Student: The target is a GTP binding protein from Yushanvirus: MQEEFRIIIAGSRGFNVEQDFQFMCGWLDHLLRNKVAQGCRIIIICGKARGGDAAGETYAKLRGYDIEYYEPQWNIVTPDGKRVTNRRAGMERNEDMGRVANAAAVIWDGTSRGSEHMMRFMQREKKPVRVWRYLEGTLHSL

The starting minibinder is: QDEEDERELARLPEEDQALIKRIARLMGFTPEMDKRPDNFGEFNEYRDALLFLYRRFKKRRAAQ

In silico complex, binder last:
């Protein structure tokens, strides 16, 4: 049986895909290098099932890695039959992702609450987390 | 290979070494990682990240 390695890839909305996607791919390849060399089945844990705008989902498809999707459950029905918006759906989805993942790679702009919640959950679970504190344009100084 | 790149990195001007280390930190790599077993299961994670960045630094400067 092939060893599996589940990693969350999460990114803030401010990530400039057109400029920095190839560098992100290199960063992720670097993070995964030994798991790939060991022959692990790499499984990307993705917080959106659709939209295709998540850089991590695109990365997984380009590398041929498997993807497991975790969608927020935005609508719930109360015991009295009313339909309400679940304001915690995004956080609950992040926690479900963190429970199954072995590690997380997070591109964080310093302000995104969703990215912050994801990385802090993994820290509380004592699971590896790598946070790219993303400042657009920083890579030009290399 | 890694040993050669590591020696070359160490001989860069100090401002270039500081730039590489600053970017490594922004990308989530700190020297403390090489002292703990919780680094994706790898030792030398910080050292390897510096080499990853050094190789990109070298490639970009050669292309200019």
């Amino acid at each position: 049986m092939q060893e599996e390695f589940r990693i969350i890839i999460a990114g803030s909305r401010g990530f400039n895909v057109e400029q920095d996607f190839q560098f992100m791919c290199g960063w992720l390849d670097h993070l995964l290098r030994n798991k790939v060399a060991q022959g692990c089945r790499i499984i990307i844990i993705c917080g959106k099932a659709r939209g295709g705008d998540a850089a991590g989902e695109t990365y997984a498809k380009l590398r041929g890695y498997d993807i497991e999707y975790y969608e927020p459950q935005w609508n719930i029905v109360t015991p009295d039959g009313k339909r309400v918006t679940n304001r915690r759906a995004g956080m609950e989805r992040n926690e479900d992702m963190g429970r199954v993942a072995n590690a997380a790679a997070v591109i964080w702009d310093g302000t995104s609450r969703g990215s912050e919640h994801m990385m802090r959950f993994m820290q509380r679970e004592k699971k590896p987390v790598r946070v790219w504190r993303y400042l657009e344009g920083t890579l030009h100084s290399l | 290979q890694d040993e050669e790149d590591e020696r070359e990195l160490a001989r860069l001007p100090e401002e270039d070494q500081a730039l590489i280390k600053r970017i490594a930190r922004l990308m989530g790599f700190t020297p403390e990682m090489d002292k703990r077993p919780d680094n994706f299961g790898e030792f030398n994670e910080y050292r390897d990240a510096l080499l990853f960045l050094y190789r990109r630094f070298k490639k970009r400067r050669a292309a200019q």

Every structure and outcome here comes from prediction, with nothing measured in an experiment.

Is binding predicted to get better or worse with lysine in place of the binder's Ile23, methionine in place of Leu26 and alanine in place of Asn39?

Tutor: Much worse, most likely. In the starting design, our reference, Ile23 and Leu26 of helix 2 rest against the target's Thr138, Leu142, Arg133 and Leu135, while loop residue Asn39 has no steady partner. The new design has no reliable pose. A charge among those leucines may be costly, but no change is tested alone.

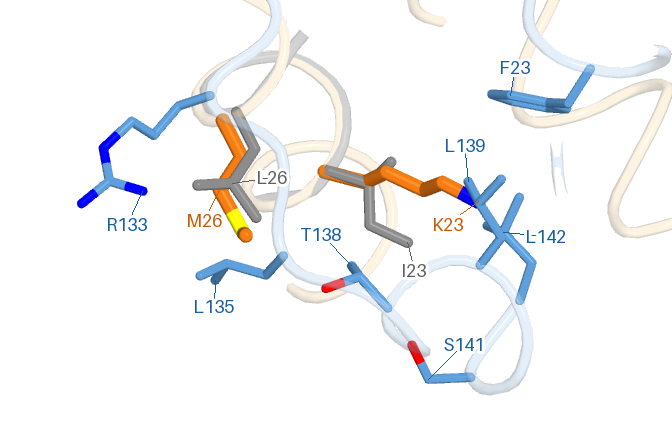
Lys23 and Met26 laid onto the reference pose near the target's Leu135, Thr138 and Leu142, with old side chains gray, new ones orange and target residues blue. Here and below, any dashes link polar atoms that lie close in one sampled model; the discussion ignores those that don't recur across predictions.

Student: Is asparagine in place of Asp48 expected to harm binding?

Tutor: Yes, it is predicted to be harmful. Asp48, in helix 4, forms a salt bridge with the target's Arg33, which neutral asparagine only grazes. The charge seems to matter.

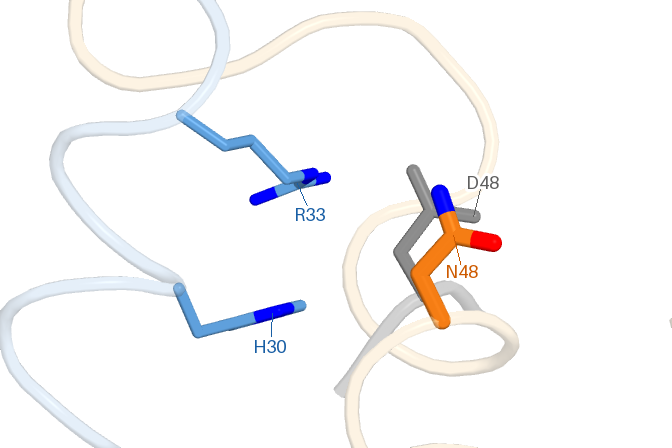
Asparagine in place of Asp48, beside the target's His30 and Arg33.

Student: With valine in place of Phe29, does the modelled binder attach better?

Tutor: No, it is predicted to attach less well. This loop phenylalanine lies against the target's Trp27, His30 and Leu31. Valine loses those contacts, probably because it is too short.

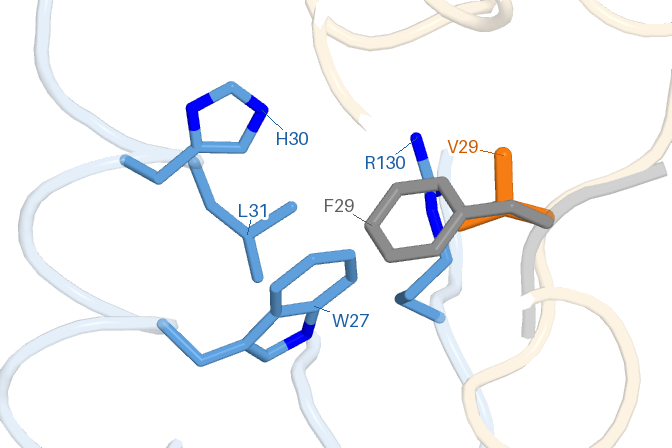
Valine in place of Phe29, with the target's Trp27, His30, Leu31 and Arg130.

Student: True or false: leucine in place of Arg56 would outperform the reference.

Tutor: True, by prediction, so this design becomes the reference. Arginine in helix 4 touches the target's Phe23; leucine reaches both Phe23 and Leu142. A nonpolar side chain plausibly suits this greasy patch better.

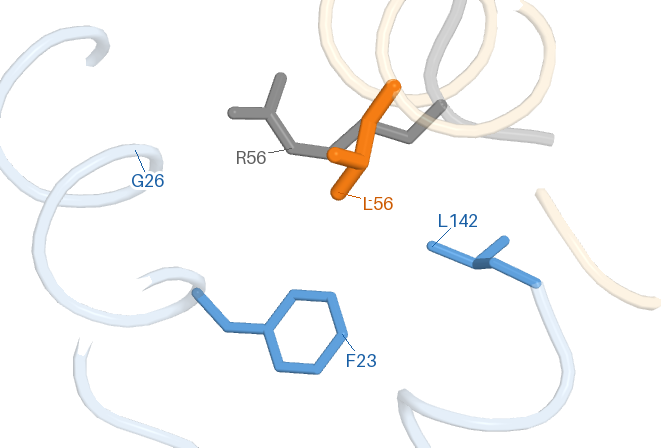
Leucine in place of Arg56, near the target's Phe23 and Leu142.

Student: Does predicted binding improve or worsen with leucine in place of Ile23 and methionine in place of Phe52?

Tutor: It most likely improves, and both changes enter the reference. The binder's residue 23 keeps the target's Leu139 and trades Leu142 for Phe23. Met52, in helix 4, stays against the target's Gly26 and His30 but leaves Trp27. The nonpolar surfaces may fit better, though the credit cannot be divided.

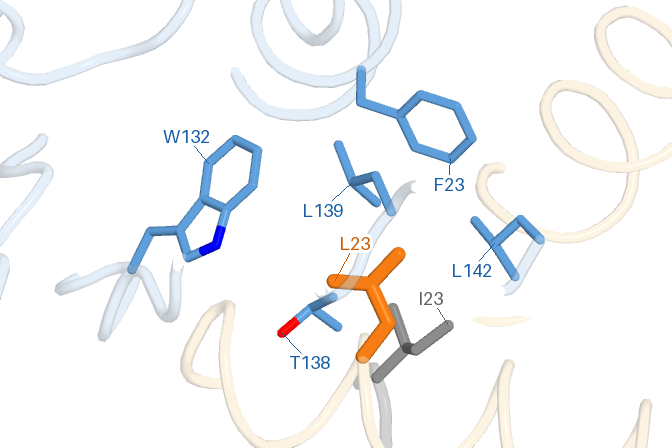
Leucine in place of Ile23, among the target's Phe23, Leu139 and Leu142.

Student: Are tyrosine in place of Met27 and glutamine in place of Glu45 deleterious?

Tutor: Yes, severely so in the prediction. Met27, in helix 2, nestles among the target's Phe23, Trp27 and Trp132. The bulkier tyrosine leaves Trp27 for Thr138 and Leu139. In helix 4, Gln45 gives up salt bridges to the target's Arg33 and Arg130. Either change could be responsible.

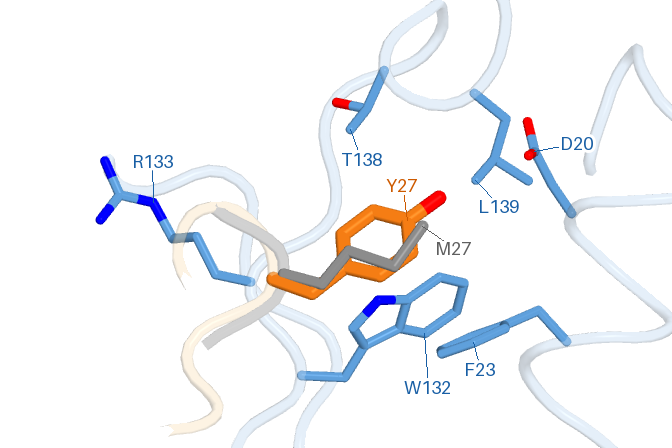
Tyrosine in place of Met27 near the target's Phe23 and Trp132, with the old binder laid onto the new pose.

Student: Does the binder attach better with lysine in place of Glu42 and alanine in place of Gln64?

Tutor: No, the expected attachment is weaker. Loop residue 42 loses its hydrogen bond to the target's Asn34 and brings a positive charge near Arg33. That seems a likelier cause than the terminal Gln64, which only brushes the target's Leu142.

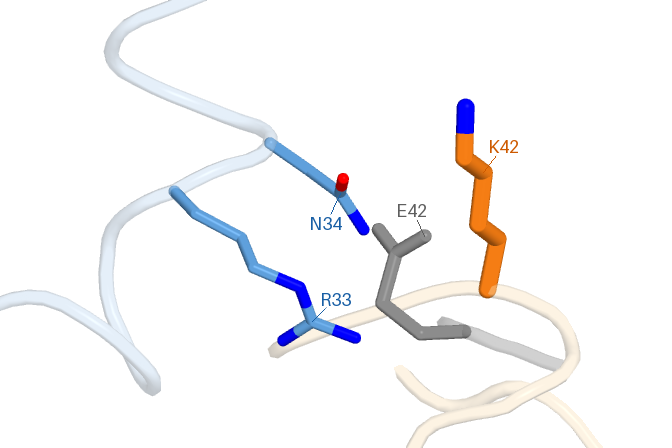
Lysine in place of Glu42, beside the target's Arg33 and Asn34.

Student: True or false: threonine in place of Leu26, valine in place of Met27 and glutamine in place of Lys59 would beat the reference.

Tutor: False, the design is predicted to fall far short. The pose shifts: residue 26 leaves the target's Leu135, residue 27 leaves Phe23 and Trp27, and the binder's Gly28 loses its backbone hydrogen bond to the target's Val131. Short, branched side chains may fill this site poorly. Lys59 has little contact to lose.

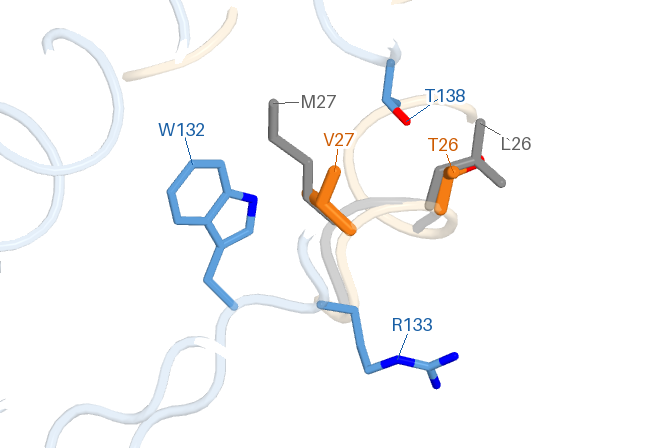
Thr26 and Val27 near the target's Trp132, Arg133 and Thr138, with the old binder laid onto the new pose.

Student: Is binding better or worse with leucine in place of Met27, aspartate in place of Glu42 and valine in place of Leu56?

Tutor: Worse, by prediction. Leu27 keeps methionine's partners, and Asp42 adds a salt bridge to the target's Arg33. However, Val56 moves from the target's Phe23 to Leu142, and the binder's Leu23 also leaves Phe23. Poorer coverage of that ring may outweigh the gain.

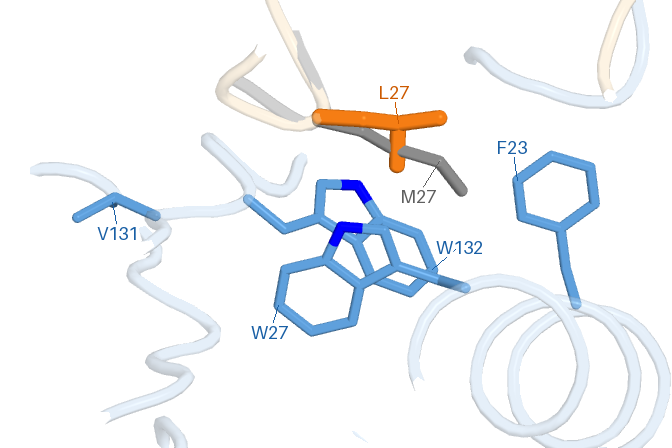
Leucine in place of Met27, among the target's Phe23, Trp27 and Trp132.

Student: Do valine in place of Leu19, tyrosine in place of Phe40 and aspartate in place of Asn44 harm binding?

Tutor: Yes, the computed effect is harmful. Loop residue Phe40 sits against the target's Ala103, Pro128, Val129 and Arg130, whereas tyrosine finds no steady contact, perhaps because its hydroxyl fits poorly. Val19, in helix 2, also loses the target's Ser141, so the blame is uncertain. Residue 44 has no steady partner either way.

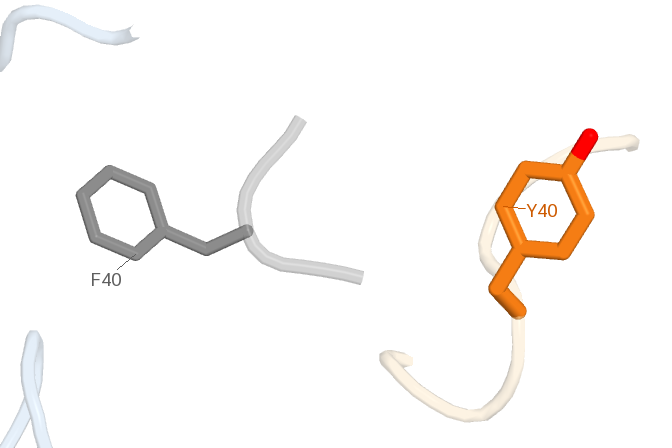
Tyrosine in place of Phe40, with the old binder laid onto the new pose and no target residue close enough to draw.

Student: With glutamate in place of Met33 and phenylalanine in place of Arg60, does the binder attach better?

Tutor: No, it should attach less well, going by the model. Met33, in helix 3, leans on the target's Arg130, and glutamate loses that contact despite its complementary charge. Arg60, in helix 4, hydrogen-bonds to the backbone of the target's Gln19 and Leu139. A phenylalanine ring packs nearby but cannot replace those bonds.

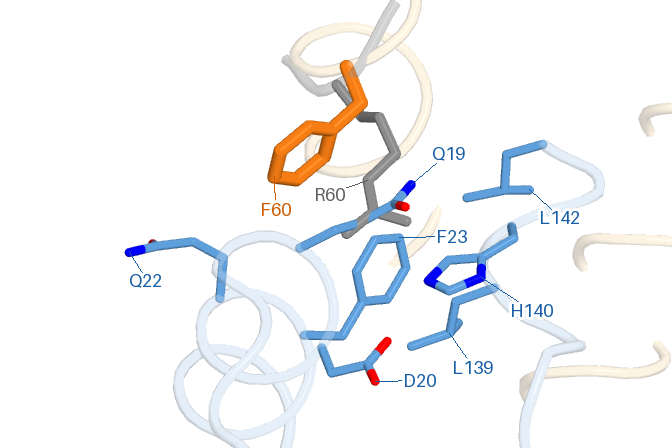
Phenylalanine in place of Arg60, near the target's Gln19, Phe23 and Leu139.

Student: True or false: serine in place of Leu19 and tryptophan in place of Asp48 would outperform the reference.

Tutor: False, it would underperform badly, the prediction says. Ser19 lets go of the target's Ser141 and Leu142. Trp48 exchanges the salt bridge with the target's Arg33 for packing from Phe23 to His30, and the pose shifts. New contacts need not compensate for old ones.

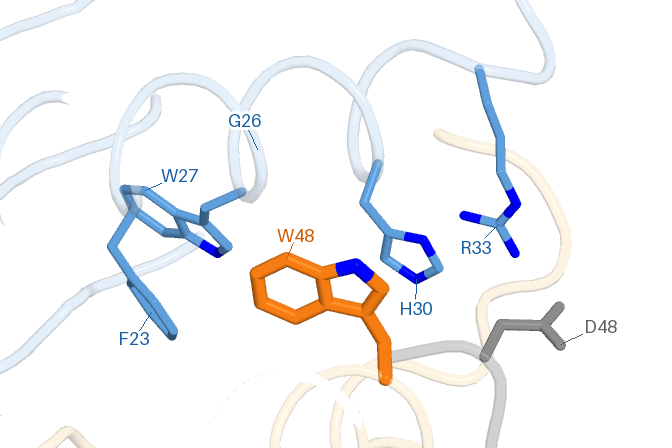
Tryptophan in place of Asp48, with the target's Phe23, Trp27, His30 and Arg33.

Student: Is binding worse or better with arginine in place of Glu45 and methionine in place of Arg61?

Tutor: Worse, most likely, in the model. Glu45 pairs with the target's Arg33 and Arg130, while arginine holds no steady contact, plausibly because like charges repel. Residue 61, in helix 4, loses only glancing contacts.

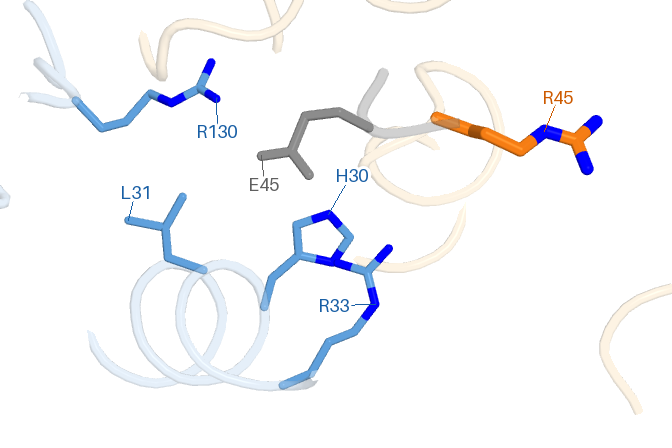
Arginine in place of Glu45, near the target's Arg33 and Arg130.

Student: Is alanine in place of Leu56 deleterious?

Tutor: Yes, the predicted loss is large. Both side chains touch the target's Phe23, so the list of partners does not explain it. Presumably alanine buries much less nonpolar surface.

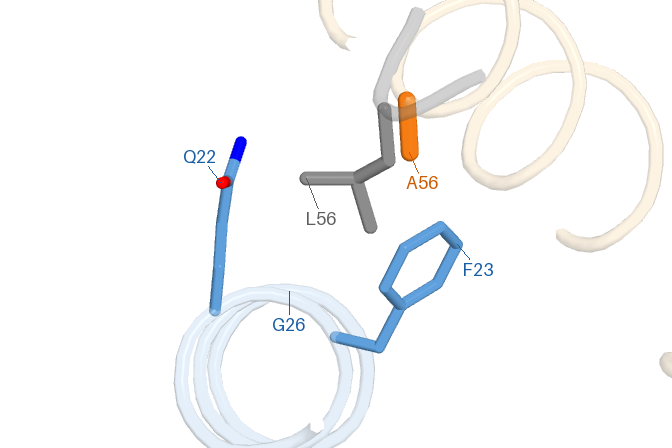
Alanine in place of Leu56, beside the target's Gln22, Phe23 and Gly26.

Student: Does attachment improve with serine in place of Leu23, isoleucine in place of Met27 and tryptophan in place of Asp48?

Tutor: No, it is predicted to be far weaker. Ser23 abandons the target's Phe23 and Leu139, Ile27 leaves Trp27, and Trp48 forfeits the bridge to Arg33. The pose shifts, and the binder's Leu26 and Gly28 lose their backbone hydrogen bonds. Any of these changes could contribute.

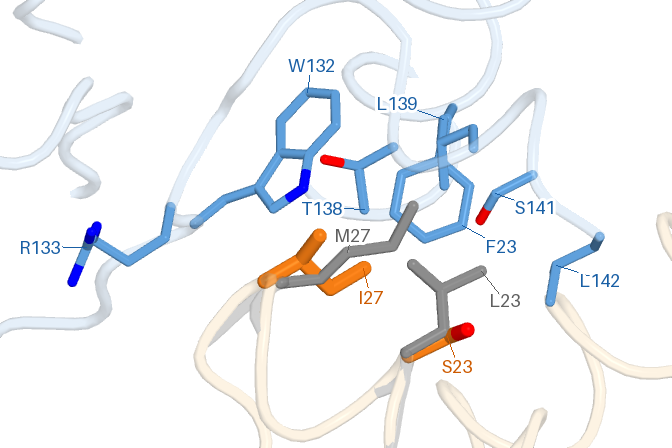
Ser23 and Ile27 near the target's Phe23, Trp132 and Leu142, with the old binder laid onto the new pose.

Student: True or false: isoleucine in place of Met27, phenylalanine in place of Met52 and methionine in place of Gln64 would beat the reference.

Tutor: False, it is expected to underperform. Ile27 keeps methionine's partners, Phe52 adds the target's Phe23 and Trp27, and Met64 has no steady contact. Meanwhile the binder's Leu23 and Leu26 slip off the target's Phe23 and Leu135, respectively. The contacts point to no single cause.

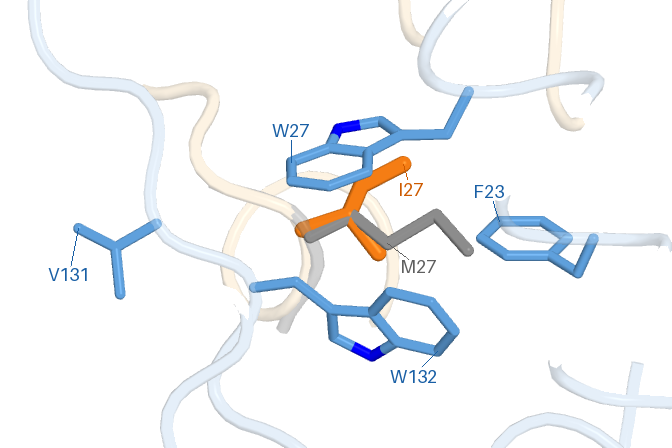
Isoleucine in place of Met27, among the target's Phe23, Trp27 and Trp132.

Student: Does binding get worse or better with alanine in place of Glu15, asparagine in place of Glu42 and alanine in place of Glu45?

Tutor: Better, by prediction, making this the reference. Asn42 hydrogen-bonds to the backbone of the target's His30, Leu31 and Asn34. Ala45 loses its salt bridges but makes a backbone hydrogen bond to the target's His30. The binder's Asn39, Gly41 and Phe43 gain hydrogen bonds too, suggesting a better seated loop. Residue 15, in helix 2, stays off the interface. No change can take sole credit.

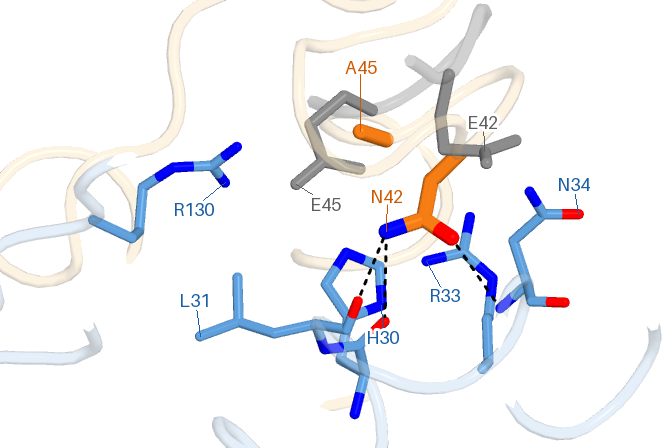
Asparagine in place of Glu42 and alanine in place of Glu45, near the target's His30, Leu31 and Asn34.

Student: Is lysine in place of Arg22 harmful?

Tutor: No, it is predicted to be neutral, so the reference stays. This helix 2 arginine only skims the target's Leu135 and Thr138, and losing that seems to cost little.

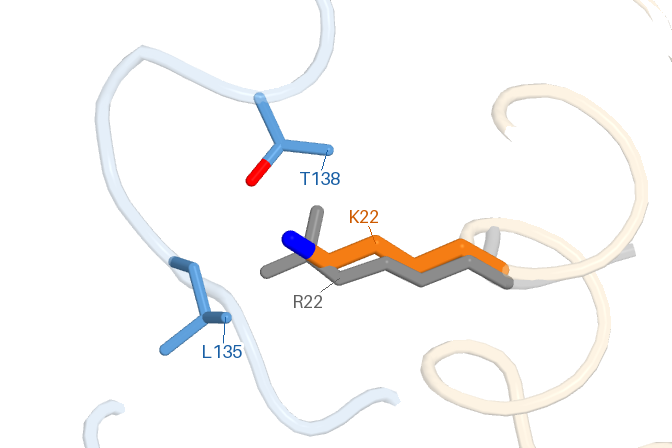
Lysine in place of Arg22, near the target's Leu135 and Thr138.

Student: Does the binder attach better with phenylalanine in place of Met33 and asparagine in place of Asp38?

Tutor: No, modelled attachment is much poorer. Phe33 still rests on the target's Arg130, but loop residue 38 loses its salt bridge to that arginine. The missing charge is a plausible cause, though the bulkier ring may contribute.

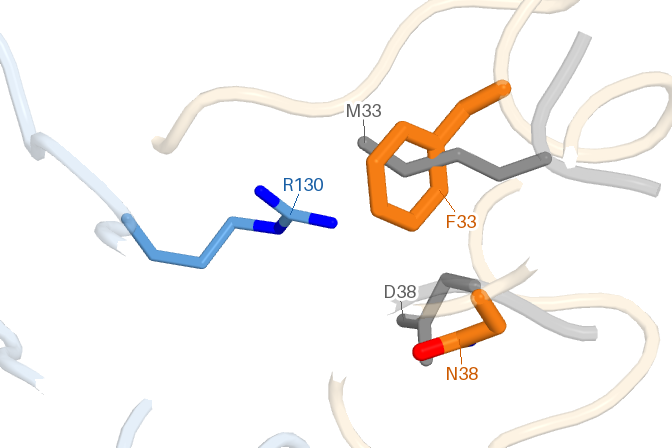
Phenylalanine in place of Met33 and asparagine in place of Asp38, by the target's Arg130.

Student: Which design is best overall?

Tutor: The one carrying Ala15, Leu23, Asn42, Ala45, Met52 and Leu56. It is predicted to bind far better than the start, with a confidently modelled interface: QDEEDERELARLPEADQALIKRLARLMGFTPEMDKRPDNFGNFNAYRDALLMLYRLFKKRRAAQ

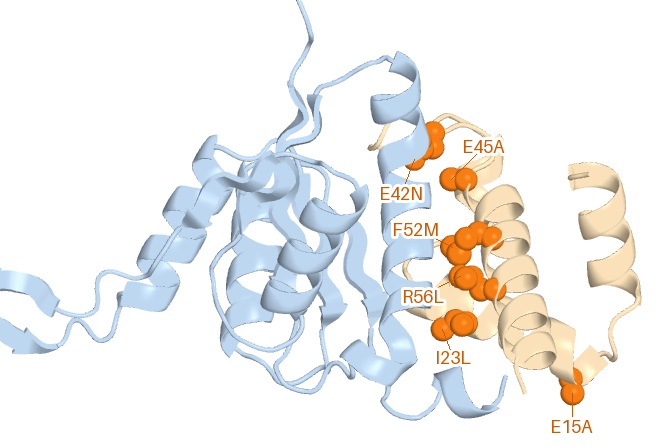
The final complex, with the target pale blue, the binder pale orange and side chains that differ from the start as orange spheres.

Student: What does this target want from a binder?

Tutor: The predictions favor substantial nonpolar side chains over the target's Phe23, Trp27, Trp132, Leu139 and Leu142, supplied by the binder's Leu19, Leu23, Met27, Phe29 and Leu56. They also favor the binder's Met52 against the target's Gly26, and Met33 and Phe40 against its Arg130.

Around that core, they favor the binder's Asp48 and Asp38 paired with the target's Arg33 and Arg130, and hydrogen bonds to the target's backbone from Leu26, Asn42 and Arg60. The salt bridges from binder position 45 appear dispensable when the loop gains hydrogen bonds.

They disfavor shrinking the binder's Phe29 or Leu56 and neutralizing Asp48. Less certainly, since these changes come in groups, they disfavor replacing Met27, polar side chains at 19 or 23, tyrosine at 40, tryptophan at 48, and positive charges at 42 or 45.